Mutational analysis of a nanobody against an anti-anti-sigma factor

The target was the anti-anti-sigma regulatory factor of Cyanobium gracile.

Target sequence: MIHPSGILDEVSGRALLGEVCQALSAGEERVVIACEGITFMDSNGFSALVRCLKKVREAGHRLSLQSPGPQMKMVLEMTGTDKIFEVV

Starting nanobody, numbered sequentially along the chain: QVKLEESGGGLVQAGGSLRLSCAASGSVSRISIIGWFRQAPGKEREFVADINVRRGRTYYADSVKGRFTIYRDNYKNTVYLQMNSLKPEDTAVYYCNAELRGELPNYWGQGTQVTVSS

Computed backbone of the complex, before any changes:
């Protein structure tokens, strides 16, 4: 389980993608991102999150978001990606 | 393009069982994961279970572990959700969902109503 915290932006988004790739290399078939610590997600952070999803799906695996906050949920709904991100 | 058709929903008494079916058609060779989600009135859609159709690995929400079983029939491109020991809180519209390898859009069925009476 991966625990980003604070603002999900371009820099922390790149770090998040690196952690996702490491989990995939270790053989994880279900990657879970614990979102409770994310206080805000900007457009670059959202783009990084989409890249994480794409990377996991290229491996044929599932990405799950755990406990996204209200602002993050709003971004997913506004972009229509609430239909492609699994929230647990 | 993938099309998903759910069936098997209905009304059942608490403690009973139902089997939901999700039949996939179209470009089915690219499907990596088929799963079930549910949404009760006034609640957010929640994950129920999924299966990696190539590897057969399954995953369940804690609320359904031990009661629900997901499995597939490769010949029919159909995934089943066997729901046992049903409770009133399992009442929801159940949606089938498919992920294709390397694609971002999910594919969703229209949903099938499951109602569990006490």
């Amino acid at each position: 389980m991966i625990h980003p915290s604070g603002i999900l932006d371009e820099v922390s988004g790149r770090a998040l993608l690196g952690e996702v790739c490491q989990a995939l290399s270790a053989g994880e078939e279900r990657v879970v991102i614990a979102c409770e610590g994310i206080t805000f997600m900007d457009s670059n952070g959202f783009s990084a999150l989409v890249r994480c999803l794409k990377k996991v799906r290229e491996a044929g695996h599932r990405l799950s978001l755990q406990s996204p906050g209200p602002q993050m949920k709003m971004v997913l709904e506004m972009t229509g990606t609430d239909k492609i991100f699994e929230v647990v | 393009q993938v099309k998903l058709e759910e069936s098997g929903g209905g009304l059942v008494q608490a403690g009973g069982s139902l089997r939901l079916s999700c039949a996939a058609s179209g470009s089915v060779s690219r499907i990596s994961i088929i799963g079930w989600f549910r949404q009760a009135p006034g609640k957010e859609r929640e994950f129920v279970a999924d299966i990696n159709v190539r590897r057969g690995r399954t995953y369940y929400a804690d609320s359904v572990k031990g009661r629900f079983t997901i499995y597939r029939d490769n010949y029919k491109n159909t995934v089943y959700l066997q729901m046992n020991s049903l409770k009133p809180e399992d009442t929801a519209v159940y949606y089938c969902n498919a992920e294709l390898r390397g694609e971002l859009p999910n594919y969703w069925g229209q949903g099938t109503q499951v109602t569990v009476s006490s």

All structures and changes in binding described here were computed, and none was measured.

1. The first variant combined S32D, E103S and N106D. Binder Ser32 had rested on target Gly60, the Glu103 backbone had hydrogen-bonded to target Arg57, and Asn106 to target Arg57, Lys83 and Ile84. The combination was predicted to impair binding, so the starting design remained the incumbent. No reliable pose emerged to show which mutation was responsible.

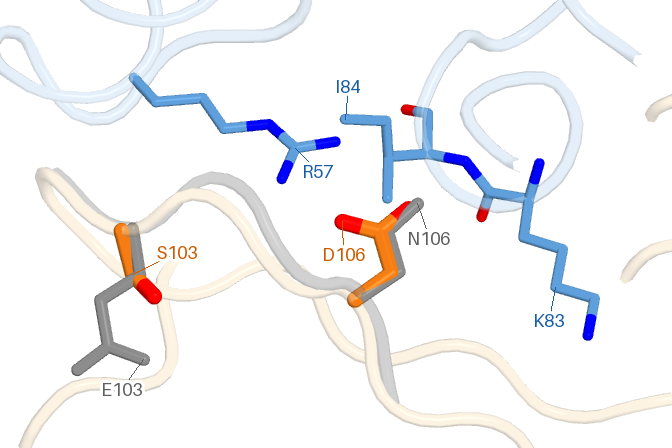
N106D and E103S, overlaid on the earlier pose, with old side chains gray, new ones orange, and target Arg57, Lys83 and Ile84 blue. Each close-up shows one of several predicted models, with close polar atoms joined by dashes; the text counts only contacts that most of the models share.

2. I33R and E99Q altered binder Ile33 in CDR1, which had lain against target His61 and Arg62, and Glu99 in CDR3, which had formed salt bridges with target Arg57 and Arg62. Predicted to improve binding, this variant became the incumbent. Arg33, although near target Arg62, paired with target Glu29 and hydrogen-bonded to the Gly60 backbone, while Gln99 still touched target Arg57. The new bonds may have outweighed the lost salt bridges.

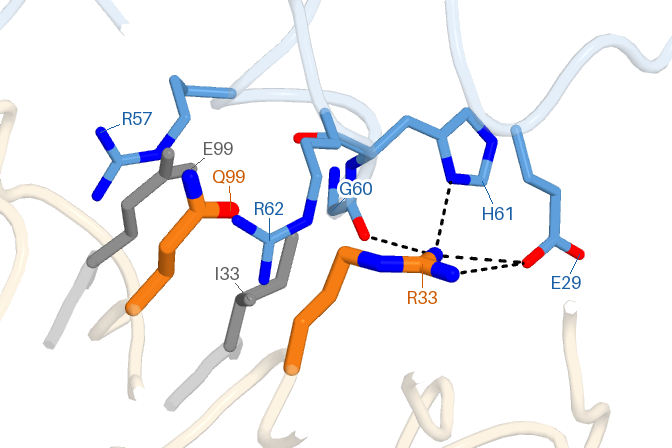
I33R and E99Q with target Glu29, Arg57, Gly60, His61 and Arg62.

3. R33K replaced the binder arginine that engaged target Glu29, Gly60 and His61. Lysine was predicted to diminish binding and was discarded. The complex could not be modelled with confidence, but positive charge alone seemed insufficient, perhaps because arginine's flat guanidinium group can bond and pack simultaneously.

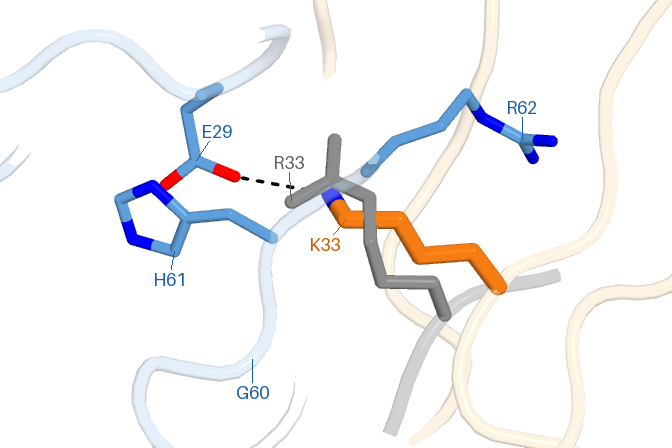
R33K with target Glu29, Gly60, His61 and Arg62.

4. P105D changed a CDR3 proline that touched target Ile84 and bonded through its backbone to target Arg57. Predicted binding was essentially unchanged, and the incumbent stood. Asp105 only grazed those residues, suggesting that the proline's contacts were dispensable.

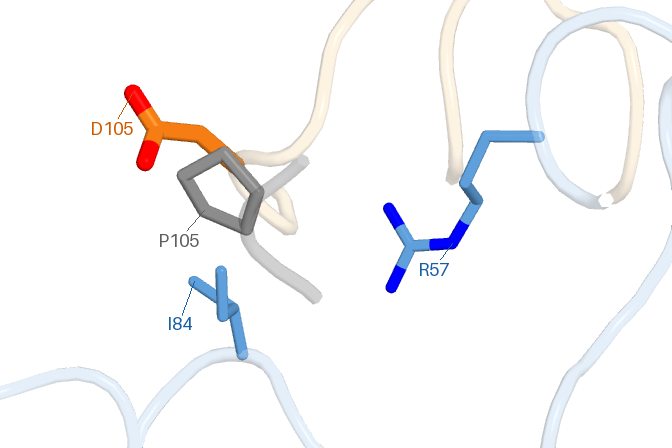
P105D with target Arg57 and Ile84.

5. Q99S shortened binder Gln99, which had leaned on target Arg57. This was predicted to impair binding severely, and glutamine was kept. No dependable pose was found; serine was plausibly too short to preserve the packing.

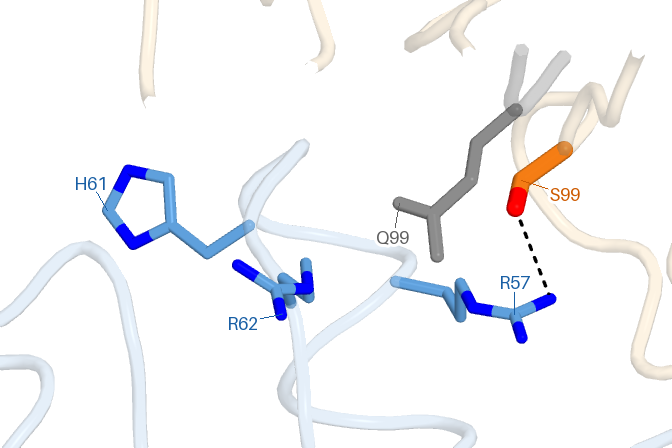
Q99S with target Arg57, His61 and Arg62.

6. D50H, E103D and P105F came together. Binder Asp50 in CDR2 had paired with target Arg62, the Glu103 and Pro105 backbones had bonded to target Arg57, and Pro105 had touched target Ile84. The set was predicted to diminish binding greatly and was dropped. Its pose was uncertain, so loss of the Asp50 salt bridge was only one possible cause.

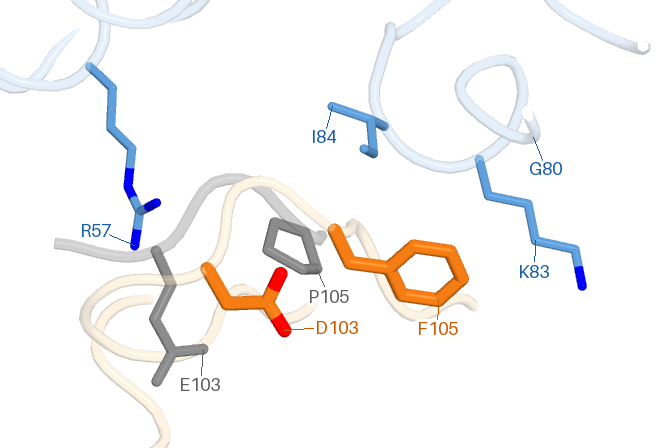
P105F and E103D with target Arg57, Gly80, Lys83 and Ile84.

7. R33E reversed the charge of binder Arg33, the partner of target Glu29. The reversal was predicted to impair binding sharply, leaving the incumbent in place. Although no trustworthy pose resulted, repulsion from Glu29 would explain why glutamate fared worse than lysine.

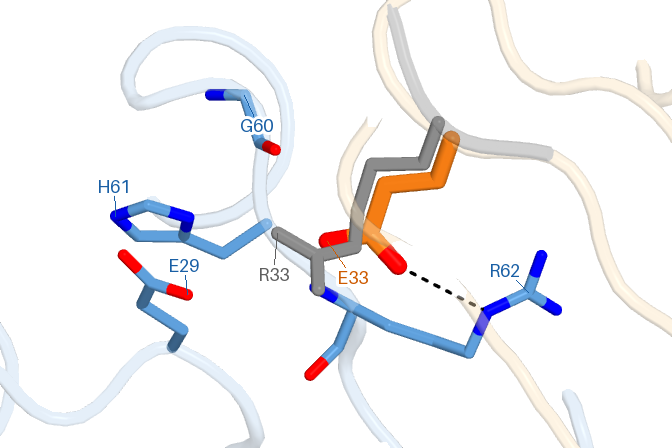
R33E with target Glu29, Gly60, His61 and Arg62.

8. N52F, R57L and L104S spanned CDR2 and CDR3. Binder Asn52 had brushed target Glu29, Gly60 and His61, and the binder's own Arg57 had paired with Glu29. Leu104 had covered target Leu53, Lys54 and Ile84. Predicted to diminish binding heavily, the variant was rejected. It could not be placed reliably, but losing a salt bridge, a nonpolar contact or both may have contributed.

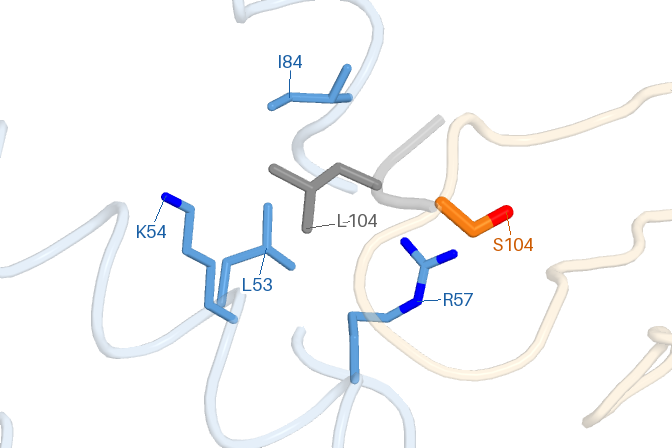
L104S, overlaid on the earlier pose, with target Leu53, Lys54, Arg57 and Ile84.

9. R33D and L104Q replaced the binder arginine facing target Glu29 and the leucine lying on target Leu53, Lys54 and Ile84. The pair was predicted to impair binding greatly and was not retained. No pose was convincing, though an acid beside Glu29 and an amide on a nonpolar patch were both plausible liabilities.

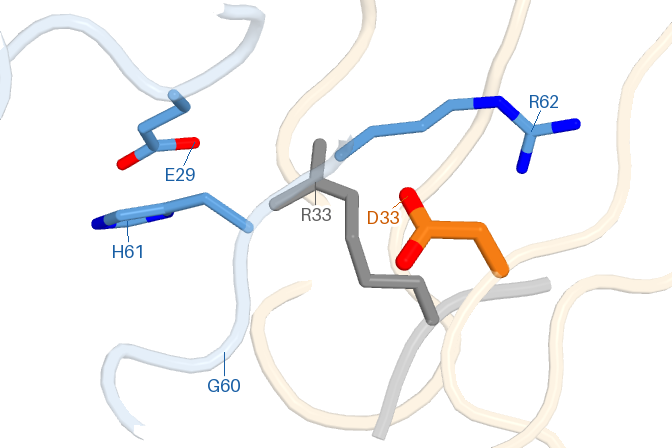
R33D with target Glu29, Gly60, His61 and Arg62.

10. E103I exchanged a CDR3 glutamate that had engaged target Arg57 only through its backbone. The mutation was predicted to boost binding and was carried forward. Ile103 settled against target Leu53, Lys54 and Ile84, taking over from binder Leu104, while binder Asn52 and Gln99 gained hydrogen bonds to the target backbone. A hydrophobic side chain probably suited this helical surface better than a carboxylate.

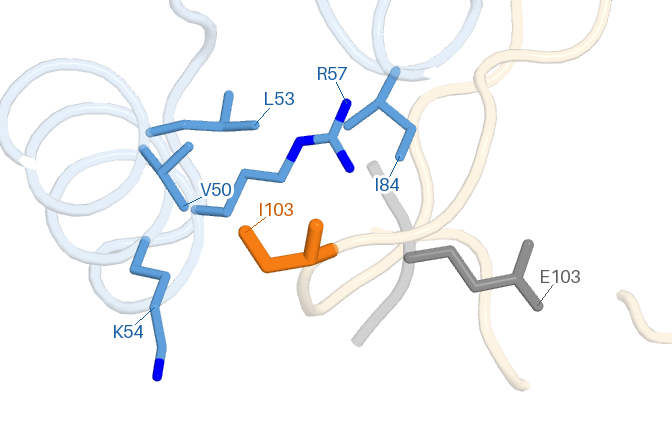
E103I, with the old binder overlaid on the new pose, beside target Val50, Leu53, Lys54, Arg57 and Ile84.

11. N106H altered binder Asn106, which had hydrogen-bonded to target Arg57 and the backbones of Lys83 and Ile84. Histidine was predicted to improve binding and entered the incumbent. It preserved those bonds and also reached target Glu86, so its ring apparently added contact surface without sacrificing polar interactions.

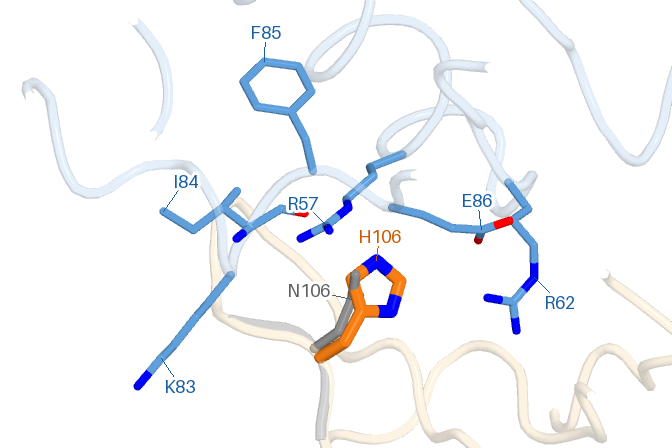
N106H with target Arg57, Arg62, Lys83, Ile84, Phe85 and Glu86.

12. I103D, P105E and H106N all fell in CDR3. Binder Ile103 had contacted target Leu53, Lys54 and Ile84, Pro105 had touched Lys83 and Ile84, and His106 had reached Glu86. Together they were predicted to diminish binding steeply, and none was kept. Asp103 made only a backbone bond to target Arg57, Glu105 scarcely met the target, and Asn106 lost Glu86. Undoing the previous two gains probably explained much of the decline.

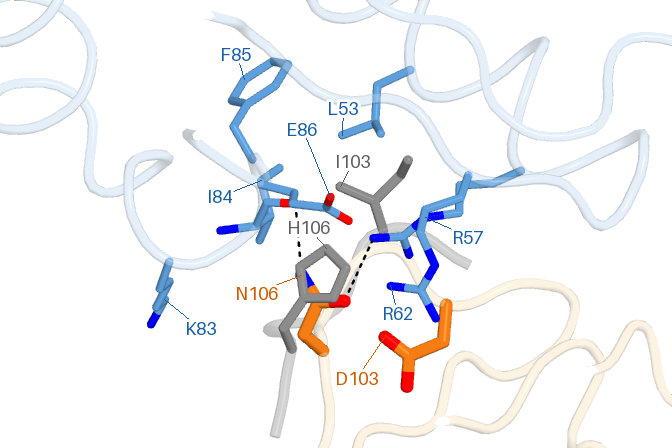
H106N and I103D with target residues including Leu53, Arg57, Ile84 and Glu86.

13. R33K, N97Q and L100Q were introduced jointly. Binder Arg33 had paired with target Glu29, Asn97 had hydrogen-bonded to target Arg62, and Leu100 had skimmed target Arg57. The incumbent survived, as these mutations were predicted to impair binding severely. No pose was reliable, but the loss exceeded that from R33K in an earlier background, hinting at a cost from the other mutations.

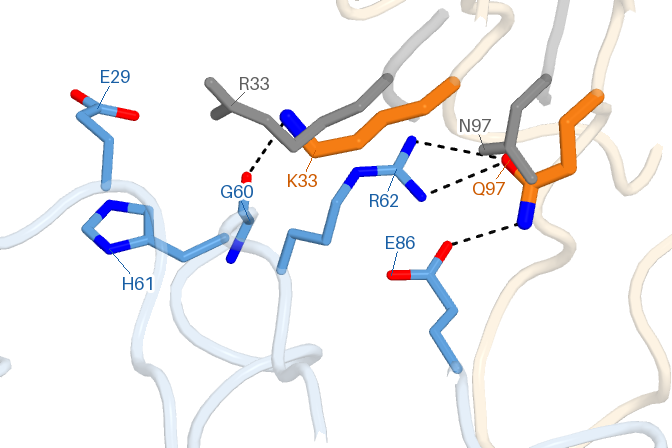
R33K and N97Q with target Glu29, Gly60, His61, Arg62 and Glu86.

14. Y59F removed the hydroxyl from binder Tyr59 in CDR2, which lay against target Glu29 and Arg30. This was predicted to diminish binding, so tyrosine stayed. Phe59 kept the same contacts, which left the result unexplained, although a hydroxyl may better suit such charged neighbors.

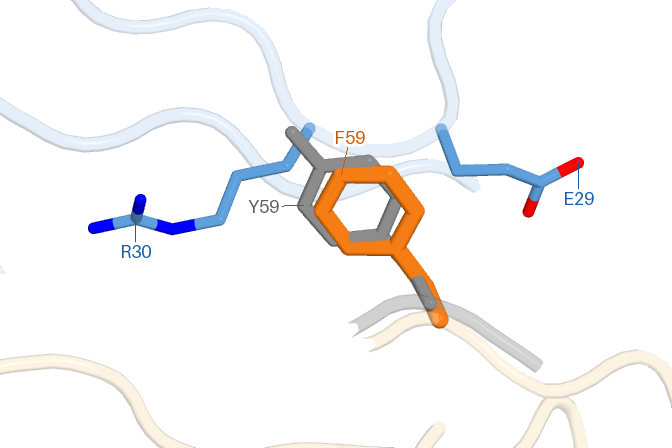
Y59F with target Glu29 and Arg30.

15. I34V, P105D and H106I were combined. Binder Ile34 had lacked steady target contact, Pro105 had touched target Lys83 and Ile84, and His106 had engaged those residues, Arg57 and Glu86. The variant was predicted to boost binding and became the incumbent. Ile106 kept the backbone bond to target Lys83 and lay along Ile84, Phe85 and Glu86, whereas Val34 and Asp105 made only glancing contact. Binder Tyr59 and Asn97 gained hydrogen bonds to target Glu29 and Glu86, respectively. Broader packing may have helped, but no mutation could be credited alone.

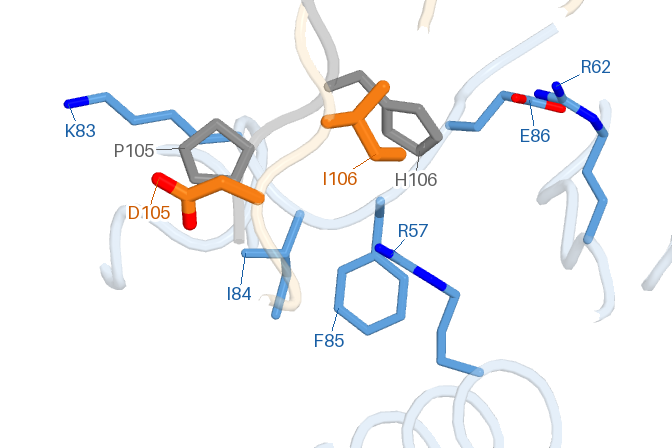
H106I and P105D with target Arg57, Arg62, Lys83, Ile84, Phe85 and Glu86.

16. R55M replaced binder Arg55, a CDR2 residue then lacking any persistent target contact. It was predicted to impair binding greatly and was rejected. Met55 likewise made no steady contact, so direct interactions offered no explanation. Elsewhere, binder Asn52 and Arg101 gained contacts, but Asn97 lost target Glu86 and Leu104 lost target Leu53 and Lys54, suggesting a shifted pose.

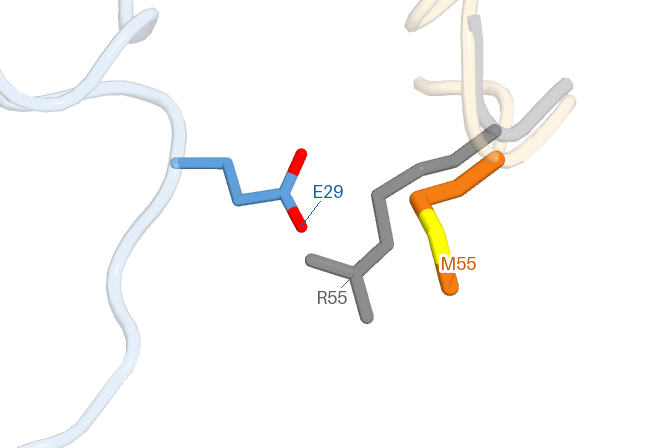
R55M with target Glu29.

The best design overall was variant 15, carrying I33R, I34V, E99Q, E103I, P105D and N106I. Its interface was modelled confidently, and these mutations together were predicted to improve binding greatly over the start.

Final sequence: QVKLEESGGGLVQAGGSLRLSCAASGSVSRISRVGWFRQAPGKEREFVADINVRRGRTYYADSVKGRFTIYRDNYKNTVYLQMNSLKPEDTAVYYCNAQLRGILDIYWGQGTQVTVSS

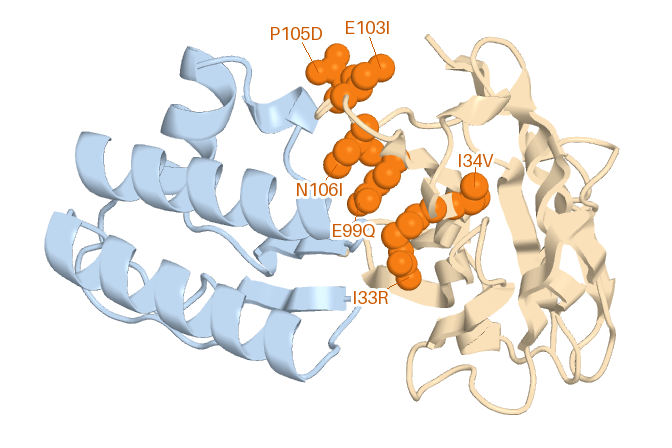
The final complex, with the target pale blue, the binder pale orange and side chains differing from the start as orange spheres.

The predictions favored a binder that matched both polar and nonpolar parts of the site. Around target Glu29, they preferred arginine at binder position 33 and tyrosine at 59, accompanied by a salt bridge from binder Arg57; binder Arg55 mattered despite lacking steady contact. Target Arg62 was met by binder Asp50 and Asn97, and target Arg57 by Gln99, while framework Phe37, Phe47 and Trp108 supplied aromatic packing. Toward target Leu53, Lys54 and Ile84 through Glu86, the favored CDR3 carried hydrophobic residues at 103, 104 and 106, with Leu104 covering the helical patch in the final model. Position 105 tolerated aspartate. The predictions disfavored lysine or an acid at 33, serine at 99, methionine at 55 and phenylalanine at 59, along with polar replacements at 103 and 104, though these last were tested only in combinations.